Q: A lysine on a loop of alpha-aminoadipate carrier protein, our target, offers both a positive charge and a long carbon chain to pack against. How does a small helical binder meet it and its neighbours?
The target sequence is MEINKSLTLEPRGYTGFLHIRCEHCGKTKTFCTKHQLSYYGCKECGEKTDLKNLKLAFINCECGGMARYFTNETAELIELNCINCGMPVALKYNAKKKLYETIRS
The starting binder is NSMDDEFELLADELEKIDPLLSQQIQAIFFQIDDIENPRDIRRAARVAKRVGVTEEDLDSALKELEKDPENRKKFKRIVKRILIKLLKELS

Predicted structure:
Amino acid sequence: MEINKSLTLEPRGYTGFLHIRCEHCGKTKTFCTKHQLSYYGCKECGEKTDLKNLKLAFINCECGGMARYFTNETAELIELNCINCGMPVALKYNAKKKLYETIRS
Amino acid sequence: NSMDDEFELLADELEKIDPLLSQQIQAIFFQIDDIENPRDIRRAARVAKRVGVTEEDLDSALKELEKDPENRKKFKRIVKRILIKLLKELS
Repeated sequence: MEINKSLTLEPRGYTGFLHIRCEHCGKTKTFCTKHQLSYYGCKECGEKTDLKNLKLAFINCECGGMARYFTNETAELIELNCINCGMPVALKYNAKKKLYETIRS
Repeated sequence: NSMDDEFELLADELEKIDPLLSQQIQAIFFQIDDIENPRDIRRAARVAKRVGVTEEDLDSALKELEKDPENRKKFKRIVKRILIKLLKELS
């Protein structure tokens, strides 16, 4: 048996599109990374925010732009800008699905 | 790698000035590695123009792909360098 179990483990942490609120200063950053992050280092205050149990947030903009973010937001309503057209998109937490989804009127 | 690290630093600098534009450029940089087919290339070109990549730079990258379709890795590398150049100009 030559398989190294550590080589078959998936990296822990979050990658891709993230929207993270610093737990210490409240400032947010929306970004994209290929690194697997277990914490977010806030450039504003210098403190770390642990990244665990993040929620998915789905943008479905009227322009047709769609994106999926990992977020640590806790508010019922949040706002993200559509990366395709720049318009603000309101998201509401769906407690049954445990994710944020786009509010459509 | 060192290109990805340089990109991240520059994207952080632009974020202080124009966070939406920084996010758009980051999305292109992240997604360029997923290009598989001509439809993806056309979409990437359209989005790159929207964030300010010049027609000249874009044509340069496309010409490399035309020389040899198996130059996809080189094309991706050239586009990444173009995005880094853009970030430097915007900062």

A: That is the target's Lys34, which the binder's second helix meets with Phe30 and Asp33. The first helix sets Asp12 and Glu15 against the target's Lys29. Every structure and binding effect here is computed, not measured.

Q: The starting binder is the current lead. Is complex formation favoured or disfavoured by arginine in place of its Lys74?

A: Neither; predicted binding is about the same, and the lead stays. This fifth-helix position keeps its charge and has no lasting target contact with either residue. Elsewhere, the binder's Glu8 gains a hydrogen bond to the target's Thr33, without evident benefit.

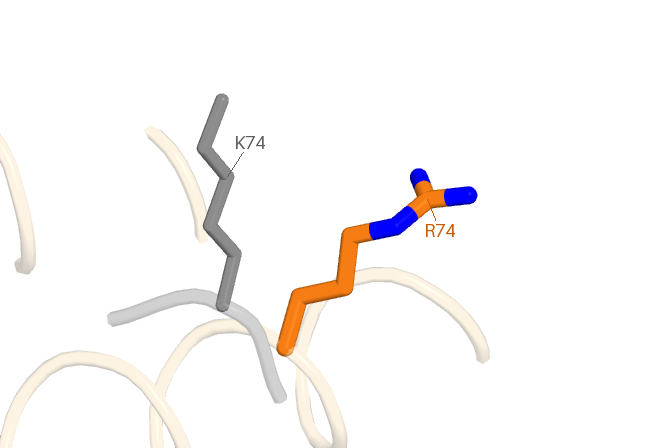
Arginine in place of Lys74, with no target residue near enough to draw; close-ups show old side chains in gray, new ones in orange and target residues in blue. Only one of the repeated predictions is pictured each time, with dashes for its possible hydrogen bonds; a bond that most other predictions lack is treated as absent in the text.

Q: What are glutamine in place of Ala27 and leucine in place of Arg50 likely to do to binding?

A: Likely diminish it greatly, so both are dropped. Ala27, in the second helix, sits against the target's Phe17 and Ile83, while Arg50, in the third, hydrogen-bonds to the target's Asn84. The variant has no reliable modelled pose. Glutamine may crowd a snug spot, and leucine cannot make arginine's bonds, but either could be responsible.

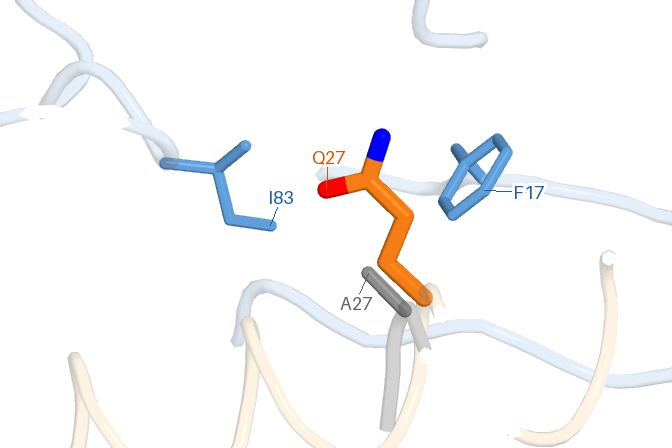
Glutamine in place of Ala27, with the target's Phe17 and Ile83.

Q: True or false: relative to the current lead, aspartate in place of Glu15 would favour binding.

A: True, as predicted, and this variant becomes the lead. Glu15 lies along the target's Lys29 and forms a salt bridge with it, whereas the shorter aspartate only grazes the target's Lys29 and Thr30. That bridge appears dispensable, though the contacts don't explain the gain.

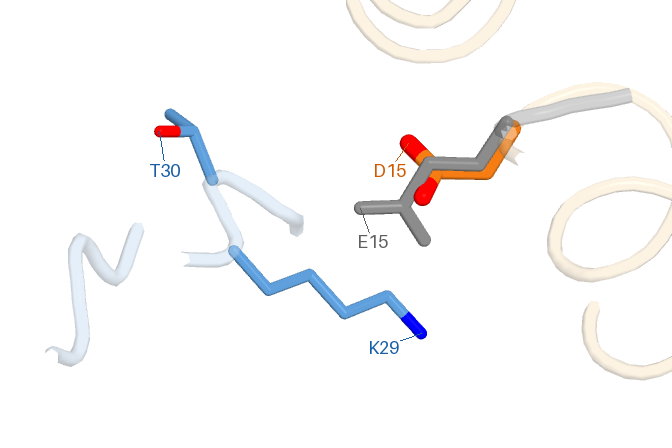
Aspartate in place of Glu15, with the target's Lys29 and Thr30.

Q: Is complex formation favoured or disfavoured by glutamate in place of Lys88?

A: Disfavoured in the model, so lysine stays. Neither residue holds a target contact from this fifth-helix position. The binder's Phe30 loses its packing on the target's Thr33, while its Lys80 no longer sits near the like-charged Lys34. Any effect of the charge reversal seems indirect.

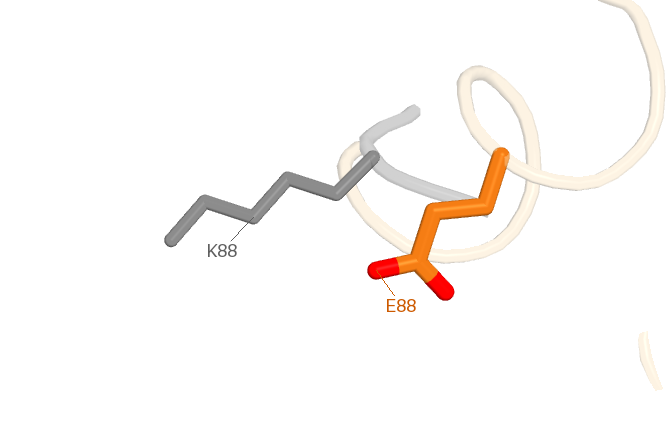
Glutamate in place of Lys88, with the old binder laid onto the new pose and no target residue near enough to draw.

Q: What are glutamine in place of Asp15 and isoleucine in place of Gln31 likely to do?

A: Likely diminish binding, and neither is kept. Gln15 reaches further than aspartate, resting on the target's Lys29 and hydrogen-bonding to its Thr30 backbone. Ile31, in the second helix, meets the target's Phe17 as glutamine does. However, the binder's Arg50 loses a hydrogen bond to the target's Asn84, and its Lys76 nears the like-charged Lys34 as Lys80 withdraws. Those shifts may outweigh the new contacts.

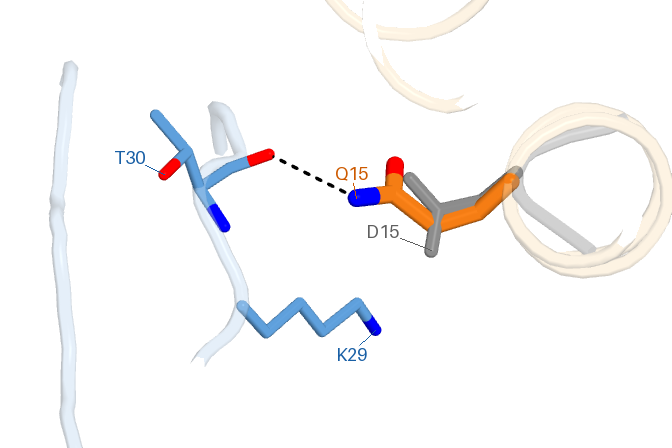
Glutamine in place of Asp15, with the target's Lys29 and Thr30.

Q: True or false: binding would be favoured by phenylalanine in place of Leu20, methionine in place of Gln26, tryptophan in place of Phe30 and tyrosine in place of Arg50.

A: False; predicted binding is far weaker, and the lead stands. In the lead, Leu20 covers the target's Gly86, Gln26 engages its Phe31 and Cys32, Phe30 lies across its Cys32 to Lys34, and Arg50 bonds to its Asn84. No dependable pose emerges for the variant. Added bulk and lost hydrogen bonds are both plausible causes.

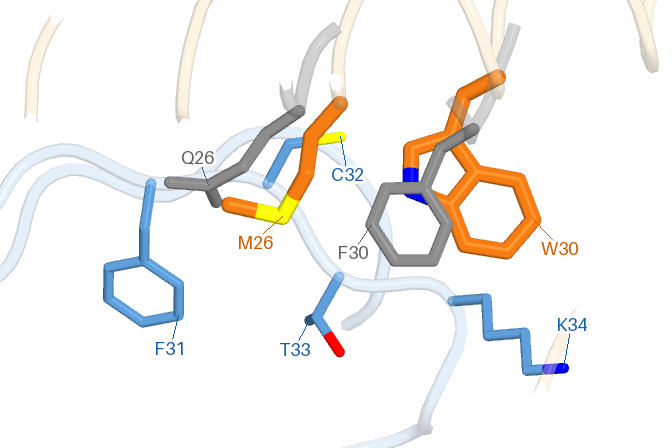
Tryptophan in place of Phe30 and methionine in place of Gln26, with the target's Phe31, Cys32, Thr33 and Lys34.

Q: Is complex formation favoured or disfavoured by serine in place of Phe30?

A: Strongly disfavoured, by prediction, so phenylalanine stays. The ring's packing on the target's Cys32, Thr33 and Lys34 gives way to just a backbone hydrogen bond with Lys34. The binder's Gln31 also leaves the target's Phe17. A small polar residue apparently cannot replace that broad nonpolar surface.

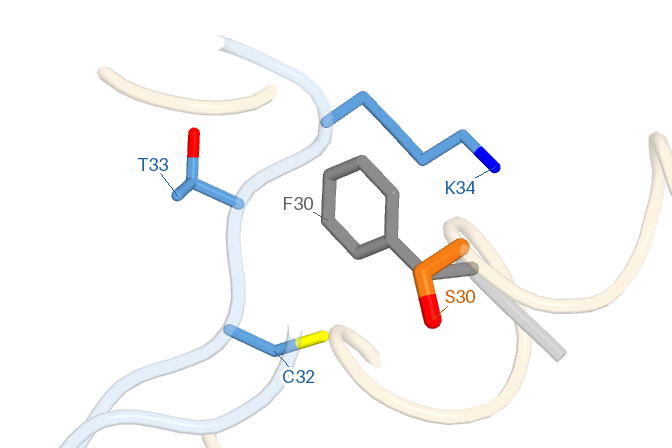
Serine in place of Phe30, with the target's Cys32, Thr33 and Lys34.

Q: What is leucine in place of Gln26 likely to do?

A: Likely diminish binding sharply, and it is set aside. Glutamine rests on the target's Phe31 while its amide hydrogen-bonds to the target's Cys32 backbone. With leucine, the binder cannot be placed with confidence. This backbone probably needs a polar partner, which leucine cannot supply.

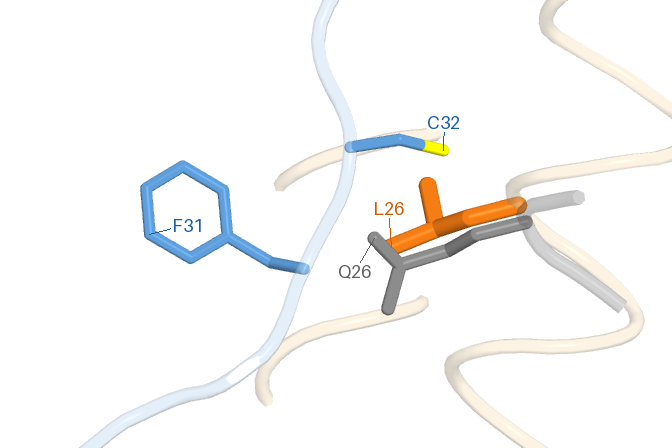
Leucine in place of Gln26, with the target's Phe31 and Cys32.

Q: True or false: binding would be favoured by phenylalanine in place of Gln31, threonine in place of Asp34, glutamate in place of Pro38 and leucine in place of Val47.

A: True in the model, and all four carry forward. Binder position 31 gives up its steady contact with the target's Phe17, and the others, in the second and third helices, have none before or after. Elsewhere, the binder's Asp4 gains a salt bridge to the target's Lys34. That may help, but no single replacement can be credited.

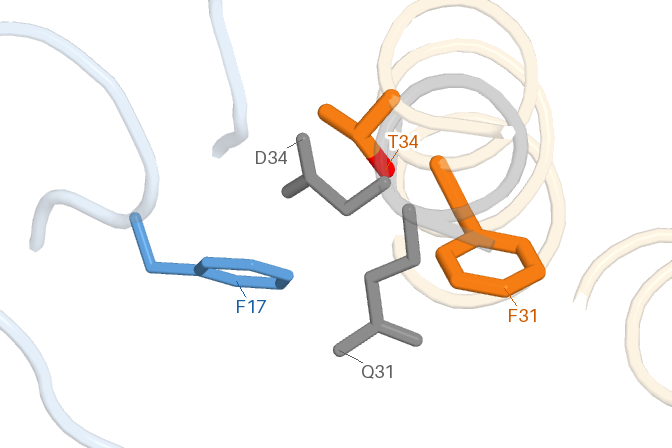
Phenylalanine in place of Gln31 and threonine in place of Asp34, with the target's Phe17.

Q: Is complex formation favoured or disfavoured by tyrosine in place of Asp12 and tyrosine in place of Arg50?

A: Heavily disfavoured in the prediction, so the lead is unchanged. Asp12 forms salt bridges with the target's Lys29 and Lys43, and Arg50 hydrogen-bonds to its Asn84. The variant yields no trustworthy pose. A neutral ring cannot offset two lysine charges, although the loss of arginine could matter as much.

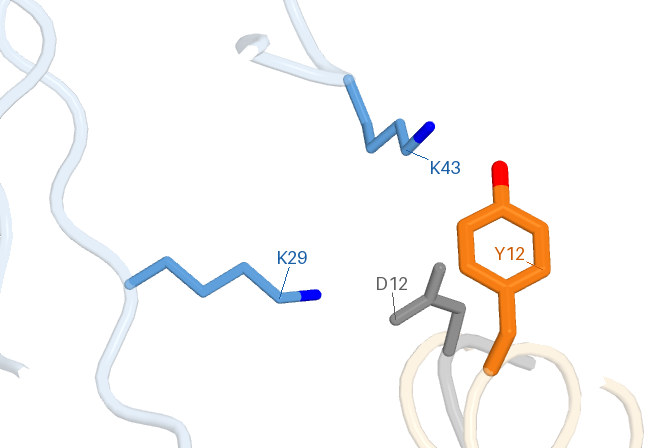
Tyrosine in place of Asp12, with the target's Lys29 and Lys43.

Q: What are aspartate in place of Glu8 and methionine in place of Gln26 likely to do?

A: Likely diminish binding greatly; neither is kept. In the first helix, the shorter Asp8 loses glutamate's hydrogen bond to the target's His35. Met26 still rests on the target's Phe31 but lacks the bond to its Cys32 backbone, and the binder's Arg50 gains packing on the target's Asn84. This fits a need for glutamine's amide, though the two losses cannot be separated.

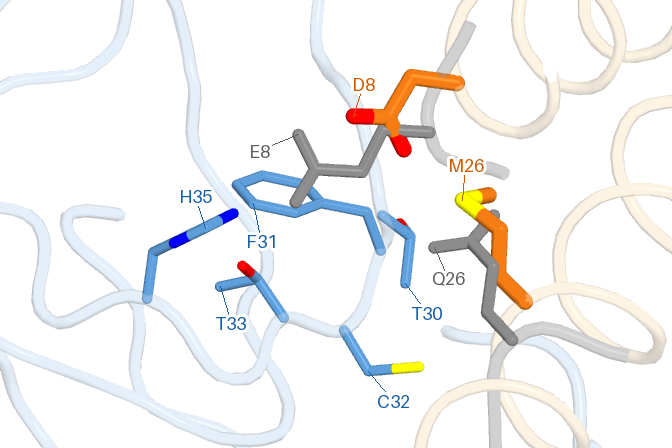
Methionine in place of Gln26 and aspartate in place of Glu8, with the target's Thr30 through Thr33 and His35.

Q: True or false: valine in place of Ala44 and glutamine in place of Ser91 would favour binding.

A: True, as computed, making this the current lead. Position 44 is in the third helix and 91 ends the chain. Neither has a persistent target contact before or after, so the contacts leave the gain unexplained.

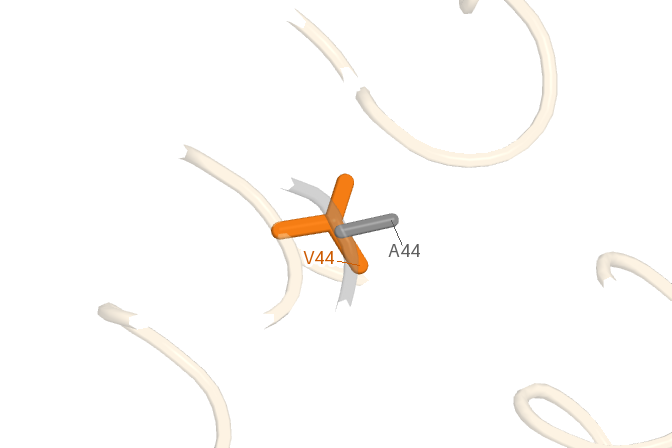
Valine in place of Ala44, with no target residue near enough to draw.

Q: Is complex formation favoured or disfavoured by glutamate in place of Gln23?

A: Disfavoured, by prediction, so glutamine stays. Gln23, in the second helix, rests on the target's Thr30. Glutamate keeps that contact, adds the target's Tyr69 and Ile83, and hydrogen-bonds to Tyr69. The cost of partly burying a charge may exceed what those contacts return.

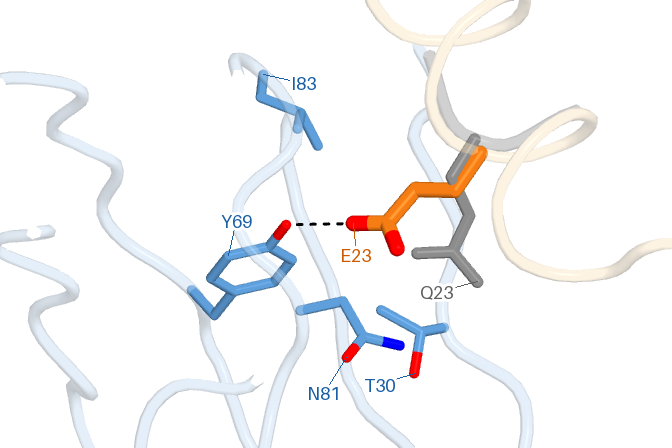
Glutamate in place of Gln23, with the target's Thr30, Tyr69, Asn81 and Ile83.

Q: What is threonine in place of Gln23 likely to do?

A: Likely diminish binding, and it is not adopted. Threonine also rests on the target's Thr30 and adds a hydrogen bond to its backbone, while the binder's Phe31 picks up the target's Ile83. The contacts don't account for the decline, though a short, beta-branched residue generally suits a helix less than glutamine.

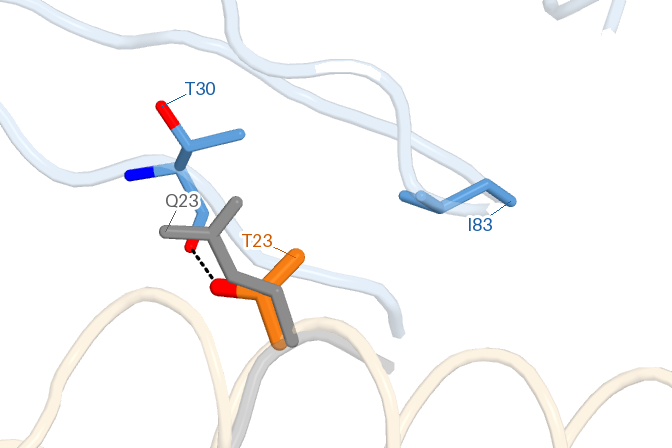
Threonine in place of Gln23, with the target's Thr30 and Ile83.

Q: True or false: isoleucine in place of Phe30 would favour binding.

A: False; it is predicted to disfavour binding strongly, and the lead holds. The ring here spans the target's Gly16, Phe17, Cys32, Thr33 and Lys34, whereas isoleucine reaches only Cys32 and Thr33. New packing by the binder's Gln26 and Phe29 does not compensate. Taken with serine, this suggests the ring's breadth matters beyond being nonpolar.

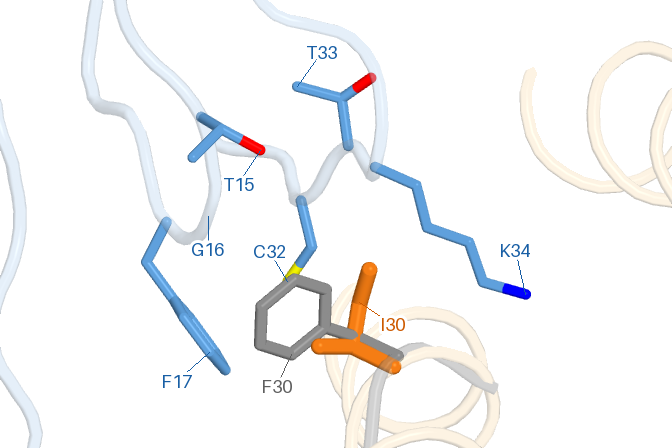
Isoleucine in place of Phe30, with target residues including Gly16, Phe17, Cys32, Thr33 and Lys34.

Q: Is complex formation favoured or disfavoured by tyrosine in place of Asp15 and arginine in place of Lys49?

A: Favoured in the model, and both join the lead. Where aspartate only brushes the target, tyrosine lies on its Lys29 and hydrogen-bonds to its Thr30 backbone. Third-helix position 49 has no steady contact either way, but neighbouring Arg50 gains packing on the target's Asn84. Gln15 makes the same contacts as tyrosine in a variant predicted to be weaker, so the ring or the accompanying changes may make the difference.

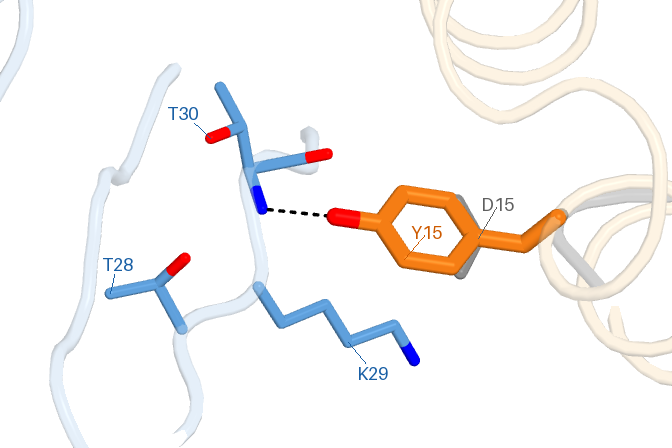
Tyrosine in place of Asp15, with the target's Thr28, Lys29 and Thr30.

Q: What are methionine in place of Leu20, phenylalanine in place of Gln24, leucine in place of Ala27 and methionine in place of Phe30 likely to do?

A: Likely diminish binding severely, so none is kept. In the lead, Leu20 meets the target's Asn81 and Gly86, Gln24 hydrogen-bonds to its Ile83 backbone, Ala27 touches its Phe17, and Phe30 spans its Gly16, Phe17 and Cys32 to Lys34. The variant has no credible pose. Crowding, a lost hydrogen bond or the missing ring could each contribute.

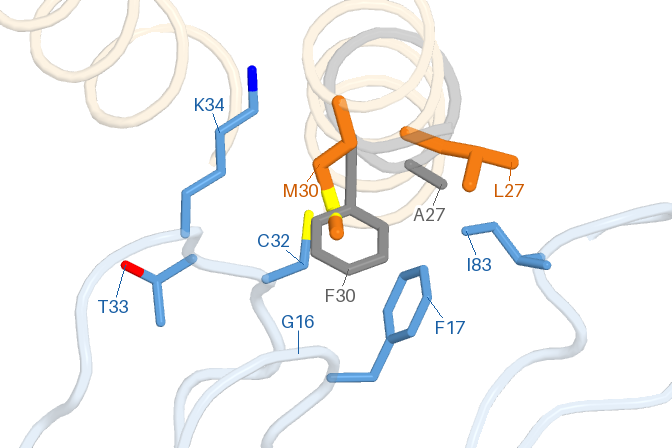
Methionine in place of Phe30 and leucine in place of Ala27, with the target's Gly16, Phe17, Cys32, Thr33, Lys34 and Ile83.

Q: Which design comes out best overall?

A: The variant that introduces Tyr15 and Arg49, also carrying Phe31, Thr34, Glu38, Val44, Leu47 and Gln91. It is predicted to bind far better than the start, with a confidently modelled interface in which its Phe31 now meets the target's Phe17 and its Leu47 the target's Asn84.
Its sequence is NSMDDEFELLADELYKIDPLLSQQIQAIFFFIDTIENERDIRRVARLARRVGVTEEDLDSALKELEKDPENRKKFKRIVKRILIKLLKELQ

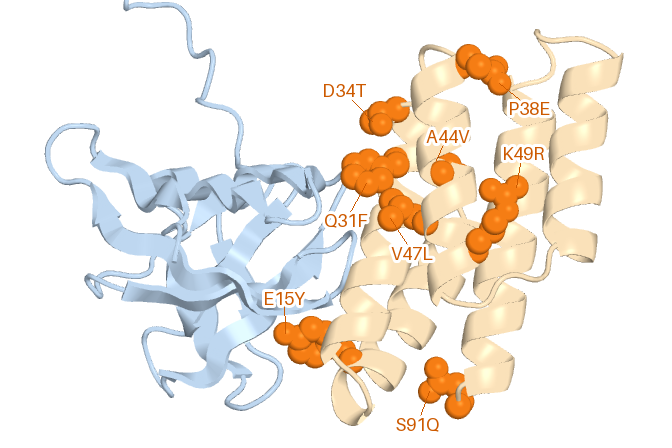
The whole final complex, with the target pale blue, the binder pale orange and side chains that differ from the start as orange spheres.

Q: What does this target want from a binder?

A: The predictions most clearly favour three second-helix residues: phenylalanine at 30, spread between the target's Phe17 and Lys34; glutamine at 26, bonding to its Cys32 backbone; and glutamine at 23, against its Thr30.

Other preferences rest on combined replacements or modelled contacts. They include Leu20 over the target's Gly86, a small Ala27 by its Phe17, and hydrogen bonds from Gln24, Arg50 and Glu8 to its Ile83, Asn84 and His35, respectively. Acidic residues at binder positions 4, 12 and 33 pair with the target's lysines, while position 15 accommodates tyrosine and needs no salt bridge.

The predictions argue against shrinking the ring at 30, exchanging polar anchors for nonpolar side chains, making 23 acidic or short, and reversing the charge at 88. Extra contacts alone do not ensure better predicted binding.